Target, the flagellar basal body P-ring formation protein FlgA from Enterobacterales: MKPDIYLPVIVAKNTLERGAVISPSDIELKKRNISSSRAGVITNPDEVVGLTVKRRIRDLQPISPAQLDQPIMVDRGQRVVMIAEQDGIEARTMGEAMKKGRKGDMIKVKNESSQRVVSAVVDNMGVVRMLYAPGQ

Starting design, a 72-residue minibinder: SPDVEFKIRPKEIDNPEEMREVMMELKELLNLDDEDGDVSVHIGGDTFIFKQKNGDIDLDDLEKVFKFVFRQ

Predicted starting complex, target first:
């Protein structure tokens, strides 16, 4: 016997057409049975607000990640902020993205000062984060 | 403008030697560990600007910042 599992998940309050940018007023949390959900669900409004709809989302339906378009956050040649953080200290410097990327993409970035190329992960609009080396 | 900018949360670091060590590690990750120029440090709402030579951050400068910020 499979247990019923209900979670508050993000649902659309109104039908959202492809190309719409989701606002807080477009969504609400509703308890839904997720026991058979294969498309995935979203439980945090911050993961949805500001994203563009890739496929129509019907009203009163849970929003899945597959229905959302992840925006291009850095373009090739764009000046970006390079961030490294450890132990309550954040370091920032400027670089140039060597290819376009969406949040979570690993791209090469040229440090403006040193002109050296390093790999970084796209974190936000115009922002990349450095990966920590193992053994730190 | 500075070549690298540090933001420091004072509740998480209270030791200038440790602060310097972490700052040098972060500079290495950013590929700045041998650069000259200005370093900006933001801590406790204050901003301090240091000169670095050959990538080195002077511990005496950090100790002065610590004494100013953590006098209490």
């Amino acid at each position: 016997m499979k247990p019923d599992i209900y979670l508050p998940v993000i649902v659309a309050k109104n039908t959202l057409e492809r190309g719409a940018v989701i606002s807080p007023s477009d969504i609400e949390l509703k308890k839904r049975n997720i026991s058979s959900s294969r498309a995935g669900v979203i439980t945090n409004p911050d993961e949805v607000v500001g994203l563009t709809v890739k496929r129509r989302i019907r009203d009163l339906q849970p929003i899945s990640p597959a229905q959302l378009d992840q925006p291009i956050m850095v373009d090739r040649g764009q000046r970006v902020v390079m961030i490294a953080e450890q132990d309550g200290i954040e370091a920032r410097t400027m670089g140039e993205a060597m290819k376009k990327g969406r949040k979570g993409d690993m791209i090469k970035v040229k440090n403006e000062s040193s002109q050296r190329v390093v790999s970084a992960v796209v974190d936000n609009m115009g922002v990349v984060r450095m990966l920590y080396a193992p053994g730190q | 403008s500075p070549d690298v900018e540090f933001k420091i949360r004072p509740k998480e670091i209270d030791n200038p030697e440790e602060m310097r060590e972490v700052m040098m590690e972060l500079k290495e990750l950013l590929n700045l560990d041998d650069e000259d120029g200005d370093v900006s440090v933001h801590i406790g709402g204050d901003t301090f600007i240091f000169k670095q030579k050959n990538g080195d951050i002077d511990l005496d400068d950090l100790e002065k910042v610590f004494k100013f910020v953590f006098r209490q």

The site lay on the FlgA strands spanning Met82 to Thr93, the turn between them at Asp87 and Gly88, and nearby residues including Asn111, Ser114, Arg116, Met130 and Tyr132. The binder's first strand paired with the target backbone, its first helix lay across the face bearing Ala84, Ile89 and Ala91, and the following loop reached Ser114 and Arg116. All structures and binding effects described here came from computation, and none was measured. Each step made one or more replacements in the best design so far, called the incumbent.

Step 1, E12K + M23H, was predicted to diminish binding sharply. Binder Glu12 had rested against target Gly88, and Met23 against Ile89. The variant had no reliable pose. Putting a polar histidine beside the hydrophobic Ile89 may have been costly, but its effect could not be separated from the charge reversal at position 12.

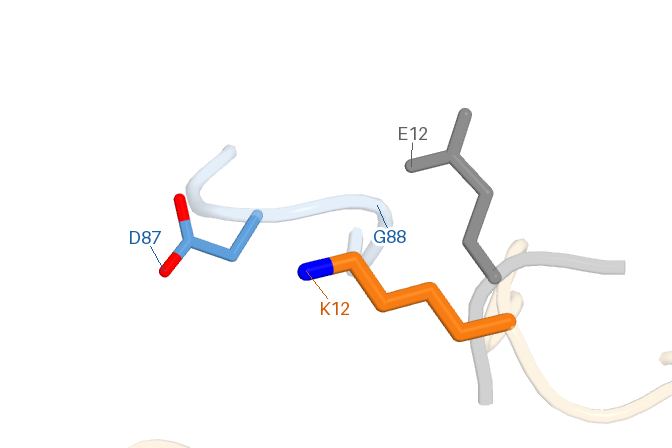
E12K near target Asp87 and Gly88, with the old side chain in gray, the new one in orange and target residues in blue. Here and below, any dashes link polar atoms that lie close in one sampled model; a bond that most other predictions lack is treated as absent in the text.

Step 2, K7T, raised predicted affinity and became the incumbent. Both lysine and threonine paired with target Glu90 through the backbone, so the contacts did not explain the gain. Threonine favors β-strands and may have steadied the binder strand that docked against FlgA.

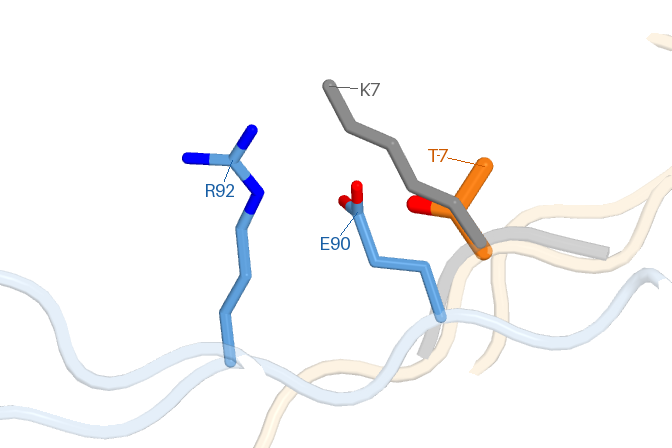
K7T with target Glu90 and Arg92.

With D34F in step 3, predicted affinity fell steeply. Binder Asp34 had formed a salt bridge with target Arg116, and the variant could not be placed with confidence. Phenylalanine removed that charge pairing and put a large hydrophobic ring into an acidic loop, either of which could account for the fall.

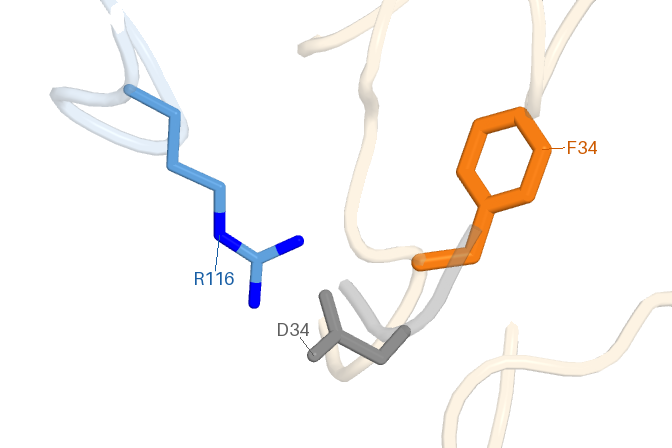
D34F overlaid on the earlier pose, with target Arg116.

I8Y, in step 4, was far inferior by the score. Binder Ile8 had packed against target Ile89, whereas the tyrosine made no lasting target contact and the binder adopted a different pose. The original arrangement probably relied on a compact hydrophobic side chain here.

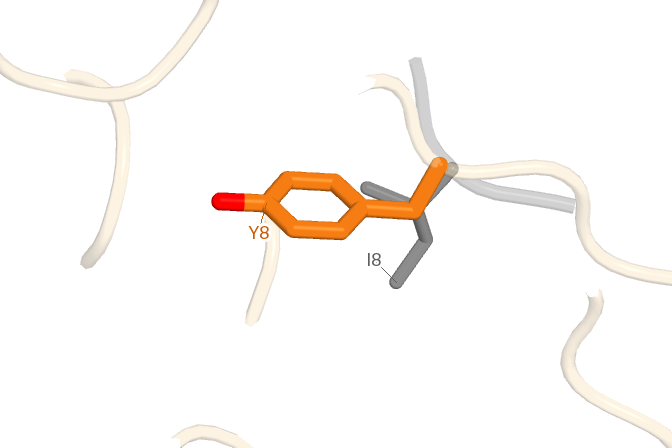
I8Y with the old binder laid onto the new pose, where no target residue is close enough to draw.

Step 5 tried L30R, a much poorer predicted binder. Leu30 of the binder had nestled among target Met82, Ala84, Ala91, Thr93 and Met130, while its backbone hydrogen-bonded to Asn111. No dependable pose emerged with arginine. A long, charged side chain was presumably hard to bury in this mostly nonpolar pocket.

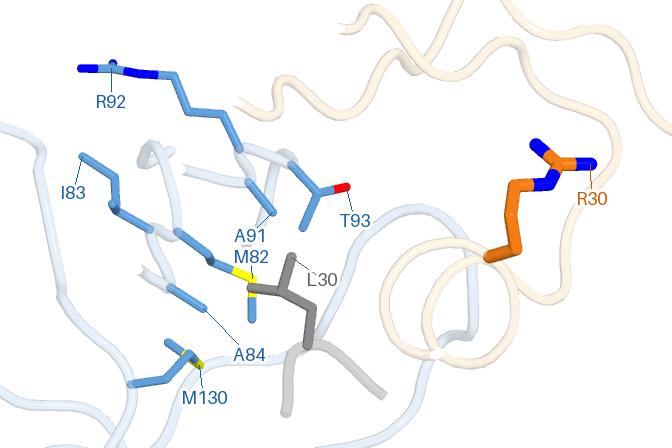
L30R overlaid on the earlier pose, with target residues including Met82, Ala84, Ala91, Thr93 and Met130.

In step 6, M19F + L30I was expected to hurt badly. Binder Met19 had only grazed target Ile89, while Leu30 had occupied the pocket beside Met130. Both replacements kept hydrophobic character but altered shape, and the modelled pose became uncertain. This pair alone could not show which was responsible.

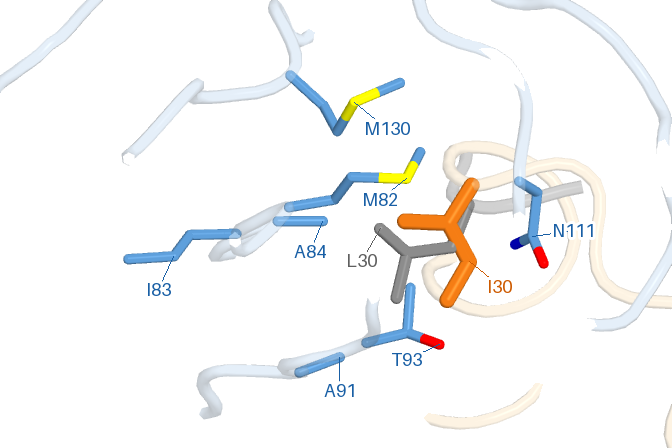
L30I with target Met82, Ile83, Ala84, Ala91, Thr93, Asn111 and Met130.

Step 7 combined D3H + F6V, and predicted affinity dropped a long way. Binder Asp3 had made a backbone hydrogen bond to target Thr93, and Phe6 had lain against Ala91. The variant lacked a trustworthy pose. Valine may have been too short to cover the small alanine, although the histidine could also have contributed.

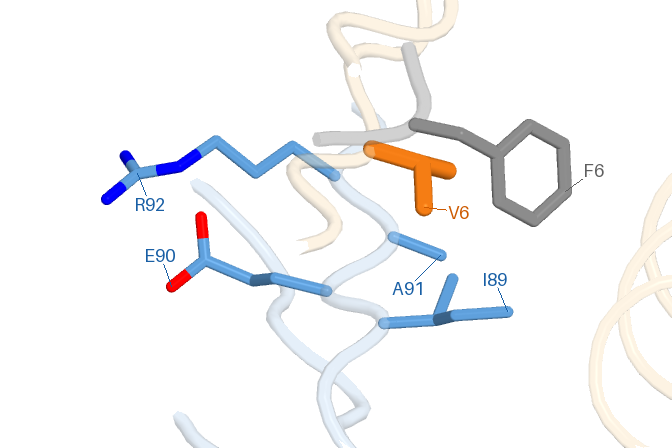
F6V overlaid on the earlier pose, with target Ile89, Glu90, Ala91 and Arg92.

L26S, at step 8, was predicted to diminish binding greatly. From the binder's helix, Leu26 had reached across both target strands, touching Ala84, Glu85, Gln86, Ile89 and Ala91. With serine, no convincing pose remained. Such a small, polar side chain probably left the center of the hydrophobic face unfilled.

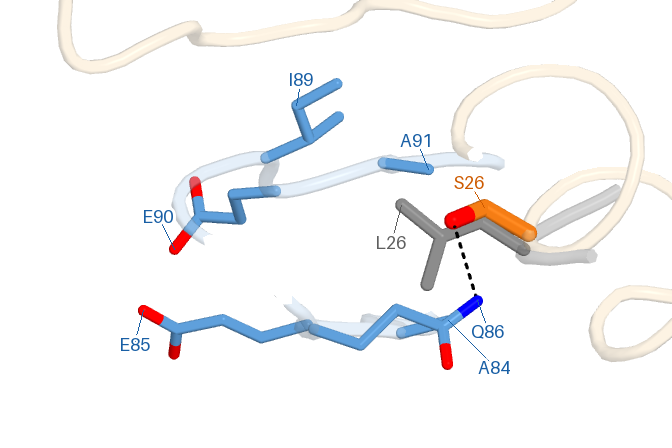
L26S with target Ala84, Glu85, Gln86, Ile89, Glu90 and Ala91.

Step 9, E5K, left predicted affinity about level, and the incumbent stayed. Binder position 5 paired with target Arg92 through the backbone before and after. That a charge reversal beside an arginine mattered so little suggested that the main chain supplied the useful interaction.

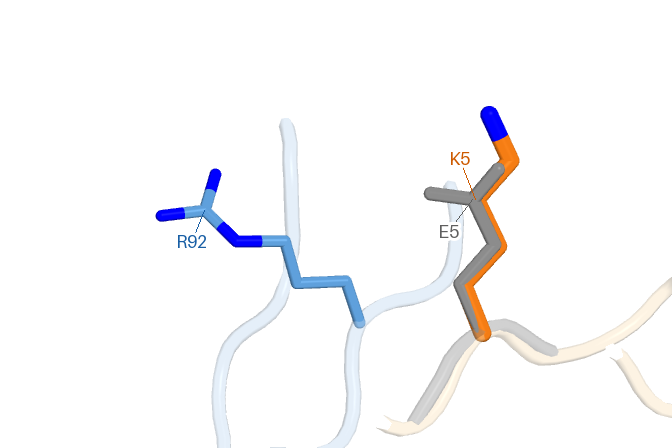
E5K with target Arg92.

F6V + E35Q made a far poorer predicted binder in step 10. Binder Phe6 had covered target Ala91 and Glu35 had leaned on Ser114, but the variant's placement was unreliable. F6V had now appeared in two heavily penalized pairs, which cast suspicion on the loss of the ring without isolating it.

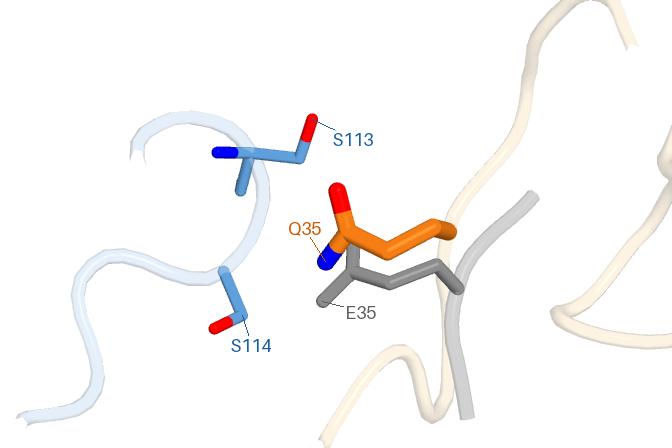
E35Q with target Ser113 and Ser114.

Step 11, D3N, was roughly even with the incumbent by the score and was not kept. The binder's asparagine preserved the backbone hydrogen bond to target Thr93 and added a bond to Ser113, as did binder Glu35. These extra polar contacts brought no clear benefit, and the negative charge at position 3 appeared dispensable.

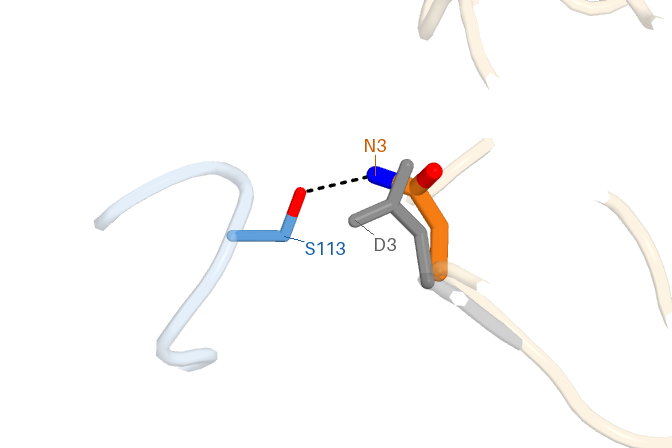
D3N with target Ser113.

In step 12, D3T + L26N was far inferior by the score. Binder Thr3 kept the backbone bond to target Thr93. Asn26 still touched Ala84 and hydrogen-bonded to Gln86 and the Ile89 backbone, but it lost leucine's packing against Glu85, Ile89 and Ala91. Elsewhere, binder Val22 reached Asp87 and Glu35 bonded to Ser113. The likeliest reading, in line with L26S, was that hydrogen bonds could not make up for lost hydrophobic packing, though D3T was not tested separately.

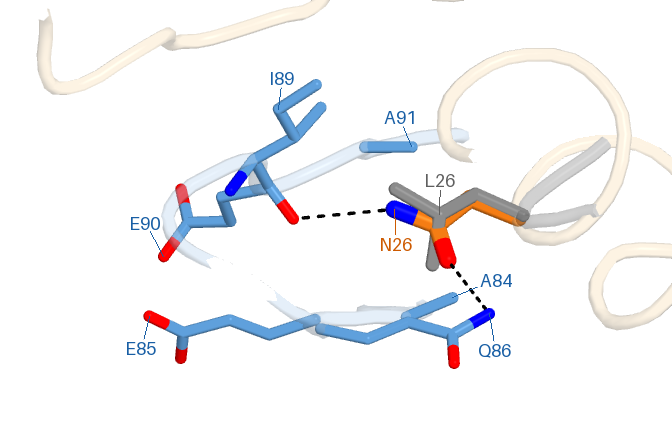
L26N with target Ala84, Glu85, Gln86, Ile89, Glu90 and Ala91.

Step 13 made L30I alone, and predicted affinity fell sharply. Leucine's fit among target Met82, Ala84, Ala91, Thr93 and Met130 gave way to an uncertain pose, so this replacement was enough to account for step 6. Because isoleucine matches leucine in size and hydrophobicity, its shape seemed to be the difficulty in this incumbent.

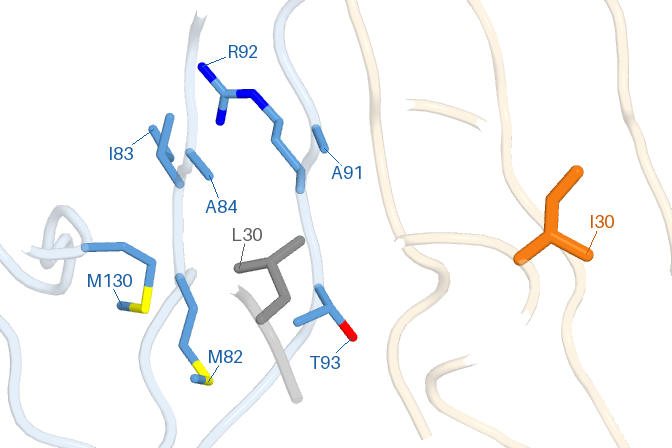
L30I overlaid on the earlier pose, with target residues including Met82, Ala84, Ala91, Thr93 and Met130.

R9N + L29M, in step 14, was predicted to boost binding, and both replacements were carried forward. Binder Asn9 kept arginine's backbone pairing with target Gly88 and also packed against that residue. Met29 retained leucine's contacts with Ala84 and Tyr132 while extending to Met130, and binder Val22 came against Asp87. The flexible methionine may have covered more of the hydrophobic patch, and asparagine may have suited the turn, but the gain belonged to the pair.

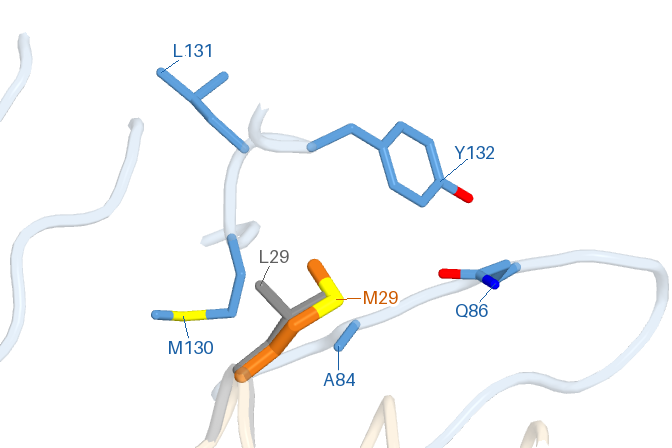
L29M with target Ala84, Gln86, Met130, Leu131 and Tyr132.

Step 15, L26Y, was expected to hurt severely. Where binder Leu26 had fitted between target Ala84, Ile89 and Ala91, tyrosine yielded no credible pose. The ring was probably too bulky for the space between helix and sheet. Together with the serine and asparagine variants, this pointed to a need for a medium-sized, nonpolar side chain.

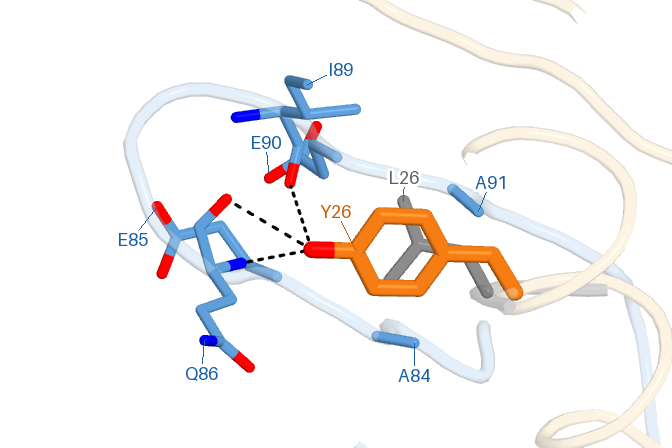
L26Y with target Ala84, Glu85, Gln86, Ile89, Glu90 and Ala91.

Step 16 introduced E5Y + L30Y, a much poorer predicted binder. Binder Tyr5 kept the backbone pairing with target Arg92. Tyr30 still touched Ala84 and Met130 but shifted toward Leu131 and Tyr132, giving up Met82, Ala91, Thr93 and the backbone bond to Asn111. Its binder neighbors also lost contacts: Met29 with Ala84, and Asn31 with Val118 and, as a hydrogen bond, with Arg116. The ring at position 30 apparently did not fit the pocket, although a cost from E5Y could not be excluded.

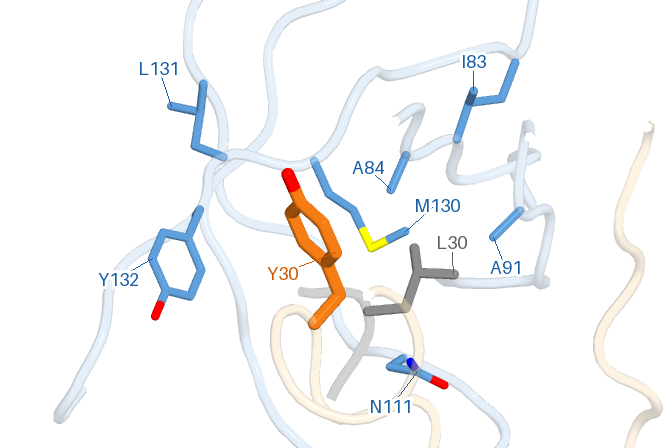
L30Y with target Ile83, Ala84, Ala91, Asn111, Met130, Leu131 and Tyr132.

With I8Q in step 17, predicted affinity fell heavily. Binder Ile8's packing against target Ile89 disappeared, glutamine found no stable contact, and the pose changed. A polar chain had thus behaved like the larger tyrosine, supporting the inference that a compact aliphatic residue held this part of the interface in place.

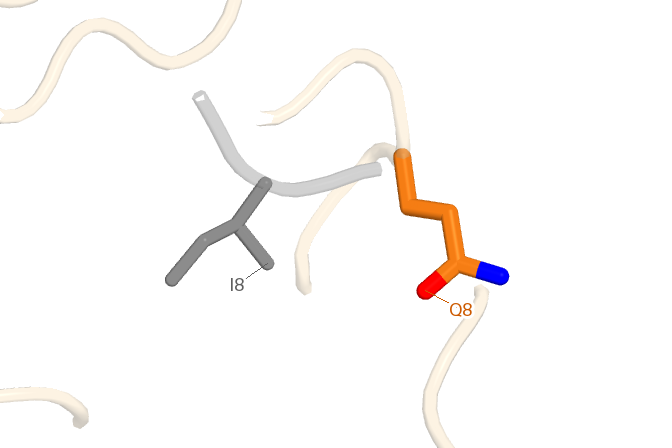
I8Q with the old binder laid onto the new pose, where no target residue is close enough to draw.

N31G, at step 18, was superior by the score and became the incumbent. Binder Asn31 had hydrogen-bonded to target Arg116 and packed against it and Val118. Glycine gave up those contacts, keeping only the backbone bond to Ser114, while binder Leu30 gained contact with Ile83 and Asp3 bonded to Ser113. Glycine adopts backbone angles that strain most other residues, so it may have eased the exit from the helix and let Leu30 settle further into its pocket.

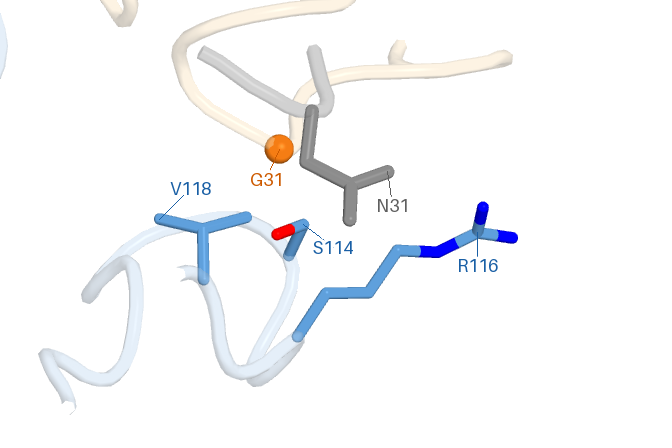
N31G with target Ser114, Arg116 and Val118.

Step 19, L30V, made little difference to predicted affinity and was not adopted. The binder's valine kept target Thr93, Met130 and the backbone bond to Asn111, but no longer reached Met82, Ile83, Ala84 or Ala91. The contacts did not explain why this was tolerated when isoleucine was not. Both branch at the β-carbon, so branching alone was no explanation. Valine's smaller size may have mattered, or the replacements acquired since, including the neighboring Met29 and Gly31.

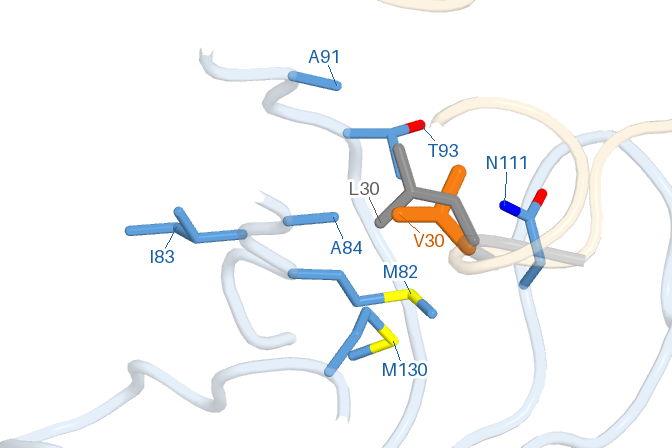
L30V with target Met82, Ile83, Ala84, Ala91, Thr93, Asn111 and Met130.

The best design overall carried K7T + R9N + L29M + N31G. It was a far better predicted binder than the starting design, and its interface was modelled with confidence.

Final design: SPDVEFTINPKEIDNPEEMREVMMELKEMLGLDDEDGDVSVHIGGDTFIFKQKNGDIDLDDLEKVFKFVFRQ

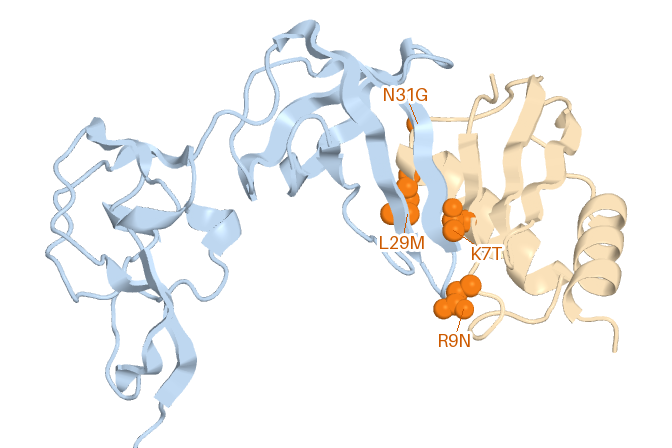
The final complex, with the target in pale blue, the binder in pale orange and side chains that differ from the start as orange spheres.

The predictions favored a binder that combined strand pairing with closely fitted hydrophobic packing. Binder positions 5, 7 and 9 paired through their backbones with target Arg92, Glu90 and Gly88. Threonine was preferred to lysine at 7, while charge mattered little at 3 and 5. Target Ile89 and Ala91, with Ala84 nearby, called for nonpolar partners: a compact Ile8, a medium-sized Leu26 and probably the ring of Phe6. The pocket beside Thr93 and Met130 suited leucine at binder position 30, with valine comparable in the one background where it was tried. Met29 together with Asn9 was favored, as was glycine at 31, where the helix gave way to a loop whose aspartates faced target Arg116.

The predictions argued against polar or bulky aromatic residues at binder positions 8 and 26, against arginine, isoleucine and probably tyrosine at 30, and against trading Asp34 for phenylalanine. Extra hydrogen bonds at the rim brought little by themselves, and keeping the hydrophobic center well fitted appeared to matter more.